# Mutating a minibinder against a DUF2188 domain-containing protein

The target, a DUF2188 domain-containing protein from Alphaproteobacteria: MDGSPTKSRYYVVYDDGAWMIQCDGENSEPYMYRNDAFRDAVALAHLDGRNGRLADVIVQSEDDLFRPGWDSTRDSYPPPLVPEH

The starting binder, 93 residues long: SEAALPLRLFEIAQKMSKRAKKARAKGGAEYINIEPALEEIRKVLGLSPEQYESLRKQLYDLAKEYVSGKITHAQLAVRSVDKIQDMAALVAQ

The two are predicted to dock like this:
Amino acid sequence: MDGSPTKSRYYVVYDDGAWMIQCDGENSEPYMYRNDAFRDAVALAHLDGRNGRLADVIVQSEDDLFRPGWDSTRDSYPPPLVPEH
Amino acid sequence: SEAALPLRLFEIAQKMSKRAKKARAKGGAEYINIEPALEEIRKVLGLSPEQYESLRKQLYDLAKEYVSGKITHAQLAVRSVDKIQDMAALVAQ
């Protein structure tokens, strides 16, 4: 068993014209919408939590700040959806 | 809680998802090889030949959907674990 980090962290970021999930320096396929990337990032983090590994999702907001979006130790799955406009 | 899923099964599912990612990078479904993961699952769960073939079809179908772009890698990873867990529950009956 390797020396895994204490928490897997998934970043939802806007990069090169698309939303991406970044984890451990690897990028996902591109997403058109942040919410789709976020749902998939949470799904991956939740899967890690099911495997007994701490995981969270950090999301880039419109002001370019990174904010906590989901955490395997305290948030429900699936996450509550933001009402659509 | 689904947090009780055996670690061995998660490790096997991760290997399978990685192999599907490699198959997509090689340009198609004909490069999909999940047989080593399937054999490990068969051993862990004690699958009958019928159960093995059923799971094999389901996991290959998911991998083909991923390679063809119908589902994302995250969807493949989660749904593969769900299929394996469903089979584990069936075997436990």
């Amino acid at each position: 068993m390797d020396g895994s980090p204490t928490k897997s962290r998934y970043y939802v970021v806007y990069d090169d014209g698309a939303w991406m999930i970044q984890c451990d320096g690897e990028n996902s396929e591109p997403y058109m919408y942040r919410n789709d990337a976020f749902r998939d990032a949470v799904a991956l983090a939740h899967l890690d939590g099911r495997n007994g590994r701490l995981a969270d999702v950090i999301v880039q907001s419109e002001d370019d700040l990174f904010r906590p979006g989901w955490d395997s130790t305290r948030d429900s799955y699936p996450p509550p959806l933001v009402p659509e406009h | 809680s689904e947090a009780a899923l055996p670690l061995r099964l998660f490790e096997i599912a991760q290997k399978m998802s990685k192999r599907a990612k490699k198959a997509r990078a090689k340009g198609g479904a004909e490069y999909i090889n999940i047989e080593p993961a399937l054999e490990e699952i068969r051993k862990v769960l004690g699958l009958s030949p019928e159960q093995y073939e059923s799971l094999r079809k389901q996991l290959y179908d998911l991998a083909k959907e991923y390679v063809s772009g119908k589902i994302t890698h995250a969807q493949l990873a989660v749904r593969s674990v769900d299929k394996i867990q469903d089979m584990a529950a069936l075997v436990a009956q």

The site centers on a target helix carrying D40, A43, L44, L47, R50 and N51, beside a loop with acidic E26 and E29. The binder's helix 4 lays A74, V78 and V81 along the hydrophobic stretch, while its D82 and Q85 engage target R50. Binder T72 and H73 hydrogen-bond to target D40 and E29, and helix 1 contributes E2, F10 and K21.

All structures and binding outcomes here come from a structure prediction model, with nothing measured in the laboratory.

## Trial 1: F10N+V81I+D82S

With F10N+V81I+D82S, predicted affinity is far lower than for the starting design. Binder F10 normally packs against target R50 and N51, V81 touches L47, and D82 forms a salt bridge with R50. Losing the ring or the charge could matter, but the variant has no reliable pose to check.

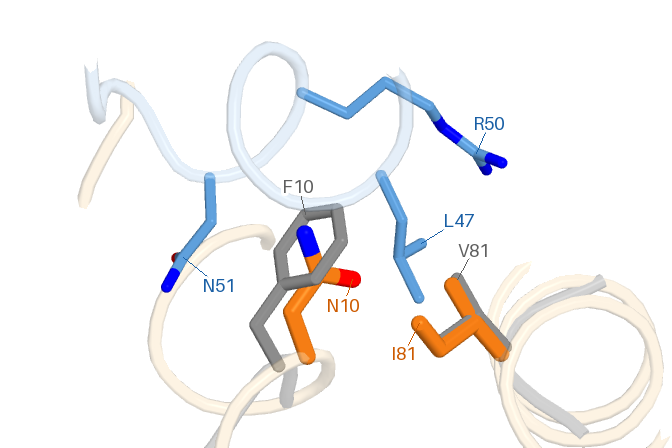
F10N and V81I overlaid on the earlier pose near target L47, R50 and N51, with old side chains gray, new ones orange and target residues blue. Each close-up shows one of several predicted models, with close polar atoms joined by dashes; a bond that most other predictions lack is treated as absent in the text.

## Trial 2: H73W

H73W is predicted to bind better and becomes the best design so far. At the start of helix 4, tryptophan keeps histidine's backbone hydrogen bond to target E29 and also reaches L44, while binder V78 gains contact with L47. The larger ring probably covers more hydrophobic surface.

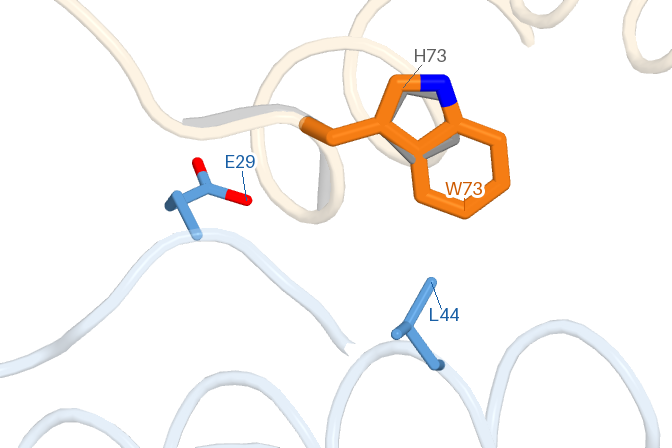
H73W beside target E29 and L44.

## Trial 3: T72N

T72N is strongly disfavored by the calculation and is dropped. Threonine, in the loop before helix 4, hydrogen-bonds to target D40. Asparagine can also donate hydrogen bonds, yet its pose is uncertain, suggesting that polarity alone is not enough here.

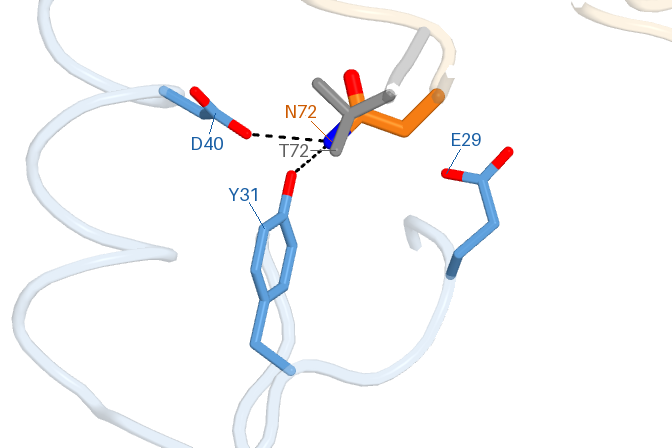
T72N near target E29, Y31 and D40.

## Trial 4: A74S+Q75S

A74S+Q75S is a much poorer predicted binder, and neither mutation stays. In helix 4, A74 rests on target D40 and L44, whereas Q75 only grazes D40. No dependable pose emerges. Serines may suit both the helix and the leucine surface less well.

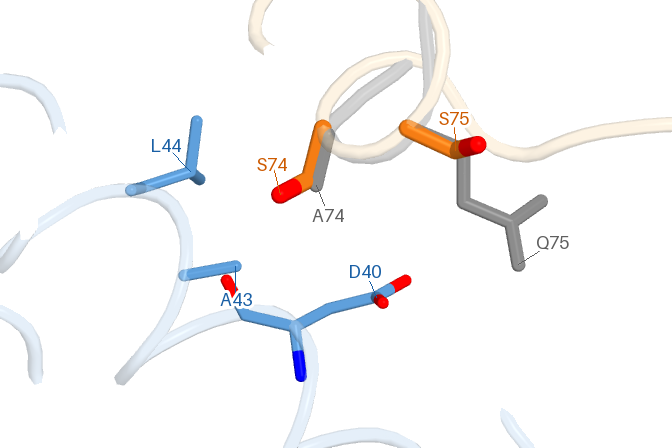
A74S and Q75S overlaid on the earlier pose by target D40, A43 and L44.

## Trial 5: F10V+Q75K+D82G

Predicted affinity falls sharply with F10V+Q75K+D82G, which is discarded. Valine shortens the side chain lying on target L47 and N51, lysine adds charge near D40, and glycine removes the partner of R50. Without a trustworthy pose, their effects cannot be separated.

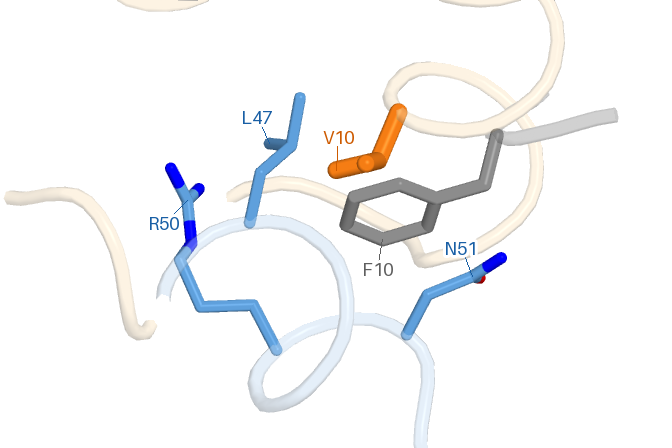
F10V near target L47, R50 and N51.

## Trial 6: A74E+D82N

A74E+D82N is predicted to bind far worse and is set aside. The model cannot place it with confidence. Glutamate would crowd a negative charge against target D40, and asparagine lacks the charge that pairs with R50, so either could be costly.

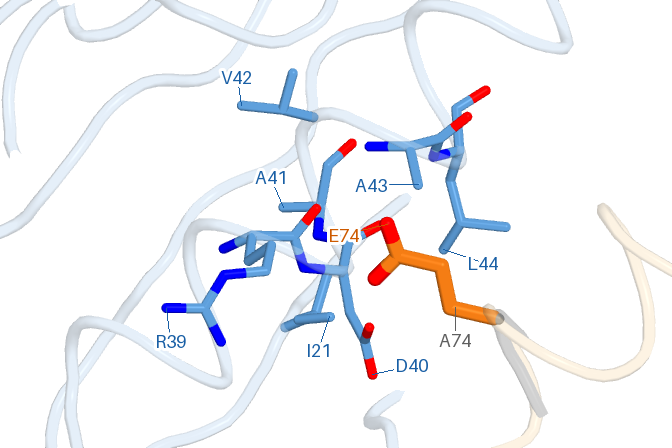
A74E overlaid on the earlier pose near target I21 and the stretch from R39 to L44.

## Trial 7: F10L+K21R+A74G

The calculation strongly disfavors F10L+K21R+A74G, leaving the best design so far unchanged. Binder F10 lies on target L47 and N51, K21 skims E26 and N27, and A74 meets D40 and L44. Glycine removes that methyl group and may loosen the helix, but the unresolved pose cannot identify a cause.

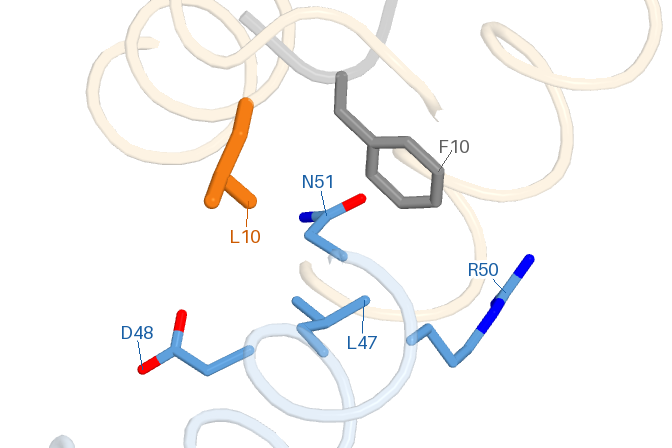
F10L near target L47, D48, R50 and N51.

## Trial 8: L7T+T72M

L7T+T72M is a poorer predicted binder and is not kept. Position 7 in helix 1 still only brushes target N51. Methionine packs against target E29 and Y31, and binder R24 gains a salt bridge with E29. These gains apparently do not repay the lost hydrogen bond to D40.

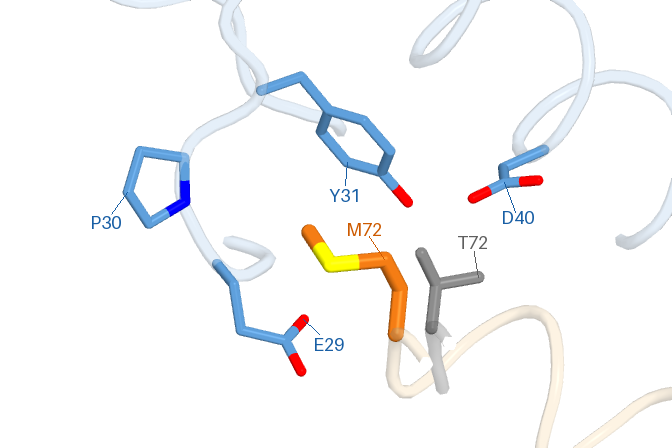
T72M among target E29, P30, Y31 and D40.

## Trial 9: P6R+A25K

Predicted affinity is higher with P6R+A25K, and both mutations carry forward. Neither original helix 1 residue holds a lasting target contact, and R6 only grazes target R50 and N51. Elsewhere, binder F10 gains packing on D48, E11 forms a salt bridge with R53, and Q85 switches its hydrogen bond from R50 to N51. Removing proline may help helix 1 settle, although its effect is not isolated.

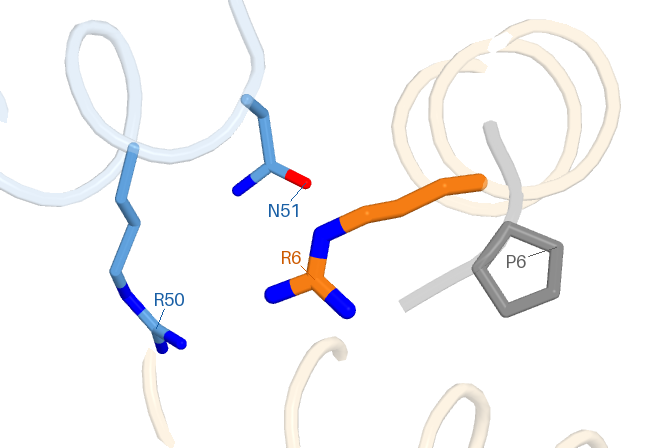
P6R beside target R50 and N51.

## Trial 10: A74P+D82T

A74P+D82T is predicted to bind much worse and is dropped. Proline still touches target D40 and L44, but neighboring binder W73 loses its backbone hydrogen bond to E29, and threonine gives up the R50 salt bridge. Those losses seem to outweigh new contacts from binder R24 to E29 and T72 to Y31.

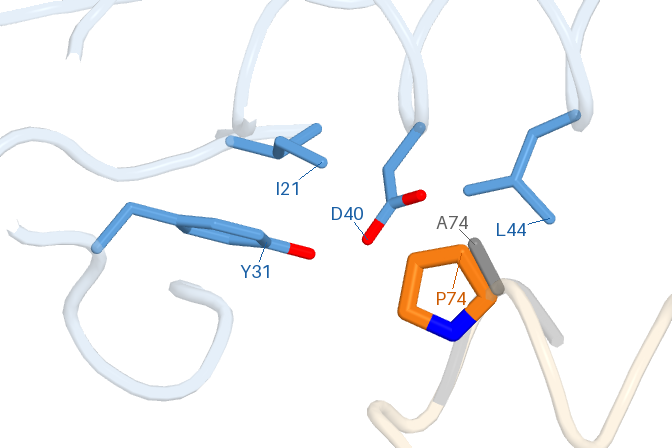
A74P among target I21, Y31, D40 and L44.

## Trial 11: L7S+F10R+T72S

For L7S+F10R+T72S, predicted affinity is far lower, so the variant is discarded. S72 preserves the hydrogen bond to target D40, while S7 loses light contact with N51 and R53. R10 pairs with D48 but leaves L47 and approaches the like-charged R53, a possible penalty. Binder E11 also loses R53, and W73 loses L44, which V78 now touches.

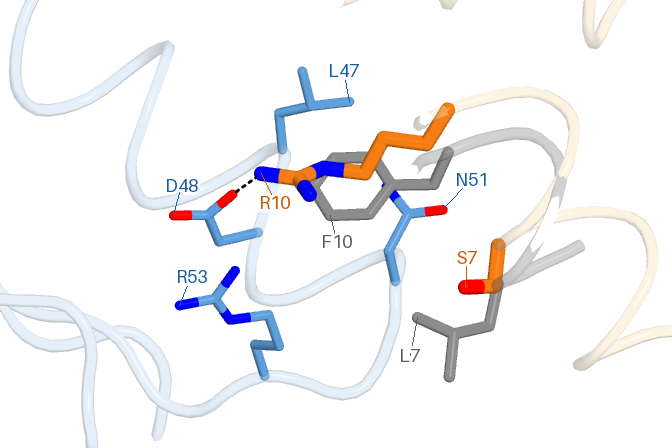
F10R and L7S near target L47, D48, N51 and R53.

## Trial 12: L62V+S68E

L62V+S68E is favored by the calculation and becomes the best design so far. Both positions lie in helix 3, without persistent target contact before or after. Binder R6 gains a hydrogen bond to target N51, T72 packs on E29 and W73 reaches I21, while V78 leaves A43. The benefit appears indirect, and the contacts do not reveal how it arises.

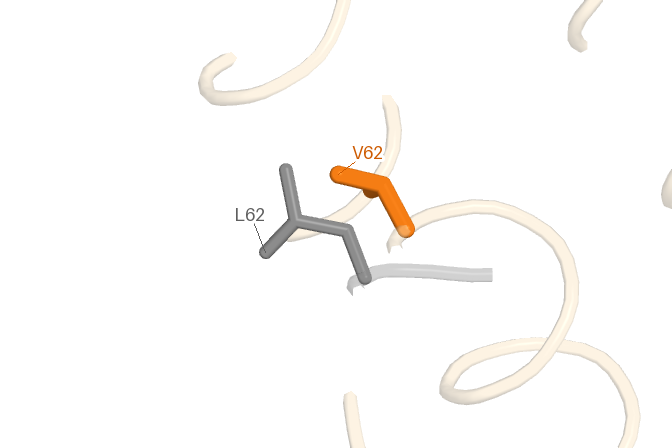
L62V, with no target residue near enough to draw.

## Trial 13: L7D+W73R

L7D+W73R makes a far poorer predicted binder and is not retained. D7 gains a backbone hydrogen bond with target R53, and R73 keeps the one with E29. However, tryptophan's packing on I21, S28 and L44 disappears, as do hydrogen bonds from binder R6 to N51 and Q14 to R53. Arginine probably cannot replace the broad aromatic surface.

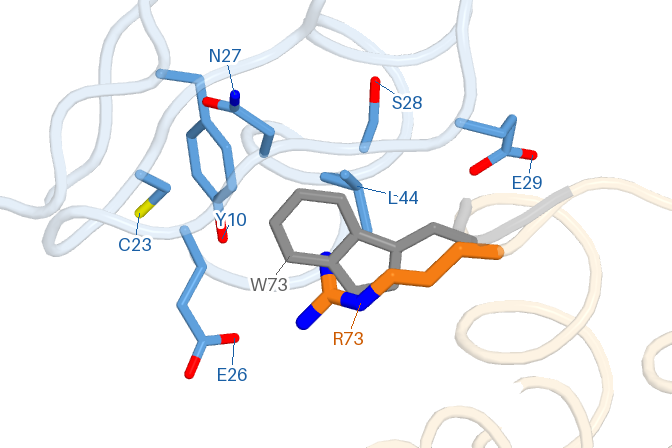
W73R among target Y10, C23, E26 to E29 and L44.

## Trial 14: R6W+D82Y+Q85L

R6W+D82Y+Q85L greatly lowers predicted affinity and is set aside. Binder R6 and Q85 hydrogen-bond to target N51, and D82 pairs with R50. The more hydrophobic replacements yield no credible pose, suggesting that this end of the site needs polar partners.

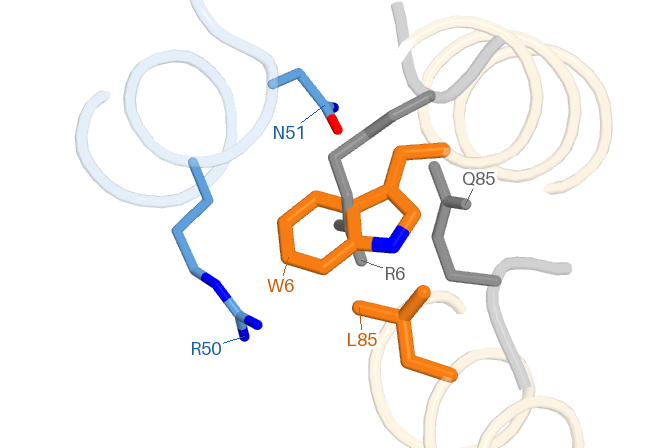
R6W and Q85L near target R50 and N51.

## Trial 15: F10L+K15E+Q85N

F10L+K15E+Q85N is a better predicted binder, and all three mutations carry forward. Leucine leaves target L47 but keeps D48 and N51, N85 preserves the hydrogen bond to N51, and position 15 stays out of steady contact. Binder Q14 shifts its hydrogen bond from R53 to D48, L7 packs on R53, and W73 reaches E26. A smaller residue 10 may let helix 1 reseat. F10L also appeared in trial 7, so its accompanying mutations or the changed background evidently matter.

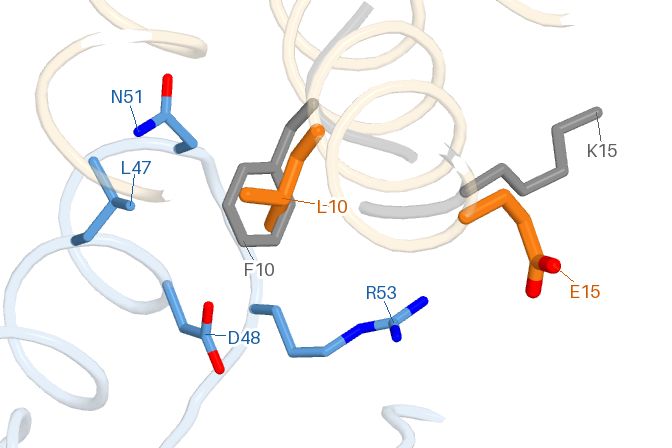
F10L and K15E with target L47, D48, N51 and R53.

## Trial 16: L7N+K18Y+R24K

The calculation heavily disfavors L7N+K18Y+R24K, which is dropped. Along helix 1, L7 rests on target R53, K18 lies against E26, and R24 skims E29. Losing leucine's packing or a positive charge by the acidic loop could hurt, but the pose is too uncertain to tell.

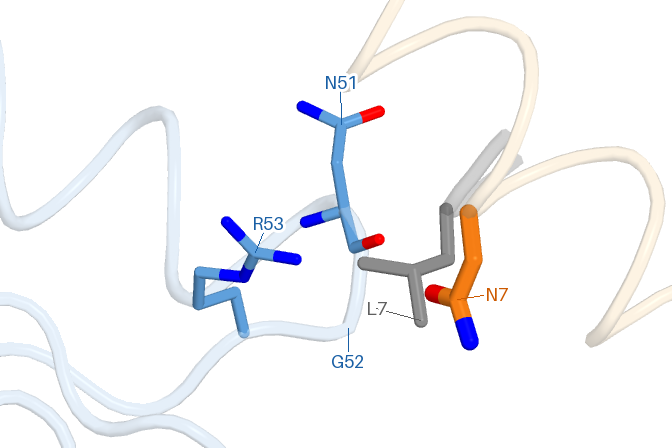
L7N overlaid on the earlier pose near target N51, G52 and R53.

## Trial 17: K18T+A74P

K18T+A74P is predicted to bind far worse, and neither mutation stays. No reliable pose is found. Threonine may be too short to reach target E26, while proline removes a backbone NH at the position facing D40 and L44.

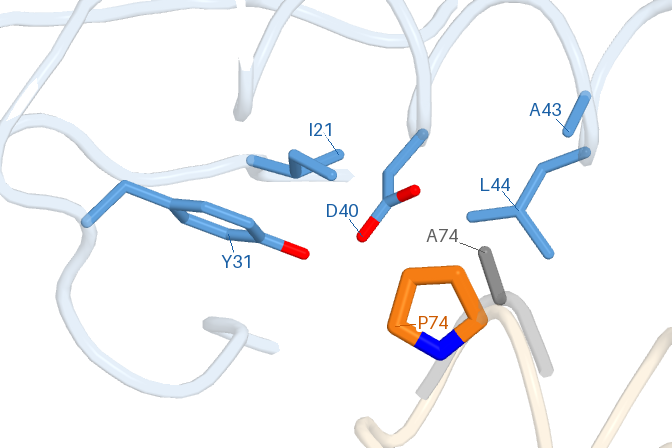
A74P near target I21, Y31, D40, A43 and L44.

## Trial 18: L10K+E11R

Predicted affinity drops steeply with L10K+E11R, which is discarded. K10 forms a salt bridge with target D48 but leaves N51, and R11 loses glutamate's pairing with R53. Binder Q14 loses D48 and W73 loses I21. As in trial 11, positive charge near R53 may cost more than the D48 bridge returns.

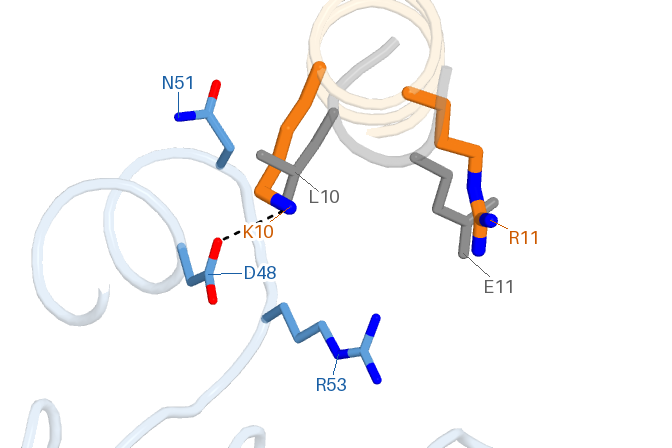
L10K and E11R near target D48, N51 and R53.

## Trial 19: L10F+Y52K

L10F+Y52K is a poorer predicted binder and is not kept. Phenylalanine regains target L47, and binder R6 adds contacts with N51 and the R50 backbone, but L7 leaves R53 and Q14 loses D48. This fits the idea that leucine seats helix 1 better. Y52K, in helix 3, has no lasting target contact on either side of the change but could still contribute.

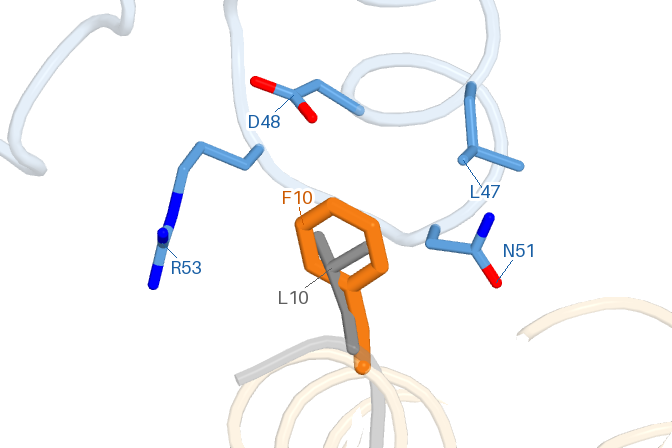
L10F near target L47, D48, N51 and R53.

## The resulting design

The best design overall comes from trial 15 and carries P6R+F10L+K15E+A25K+L62V+S68E+H73W+Q85N. Its predicted affinity is far higher than the starting design's, and its interface is modelled with confidence.

Its sequence: SEAALRLRLLEIAQEMSKRAKKARKKGGAEYINIEPALEEIRKVLGLSPEQYESLRKQLYDVAKEYVEGKITWAQLAVRSVDKINDMAALVAQ

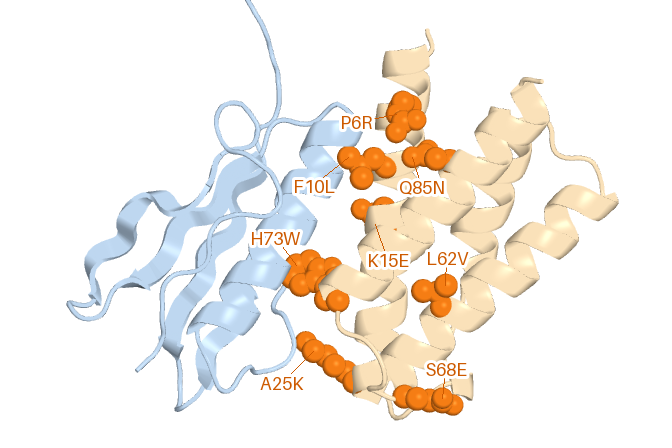
The final complex, with the target pale blue, the binder pale orange and side chains that differ from the start as orange spheres.

## What this target wants

The predictions favor a large aromatic at binder position 73, where tryptophan spans target I21, the E26 to E29 loop and L44. Beside it, they favor T72 hydrogen-bonding to D40. These positions have the clearest evidence, since each was mutated alone. Small, nonpolar A74 fits against D40 and L44, while V78 and V81 cover L47.

Around that core, the favored pattern is polar: binder D82 pairs with target R50, E11 with R53 and Q14 with D48, while R6 and N85 hydrogen-bond to N51. Hydrophobic L7 and L10 pack against R53, D48 and N51, and K18 and K21 meet the acidic loop.

The calculations argue against replacing T72, A74 or D82, putting polar residues at position 7, or placing positive charge at 10 or 11. Most of these warnings rest on combined mutations, so individual blame remains uncertain.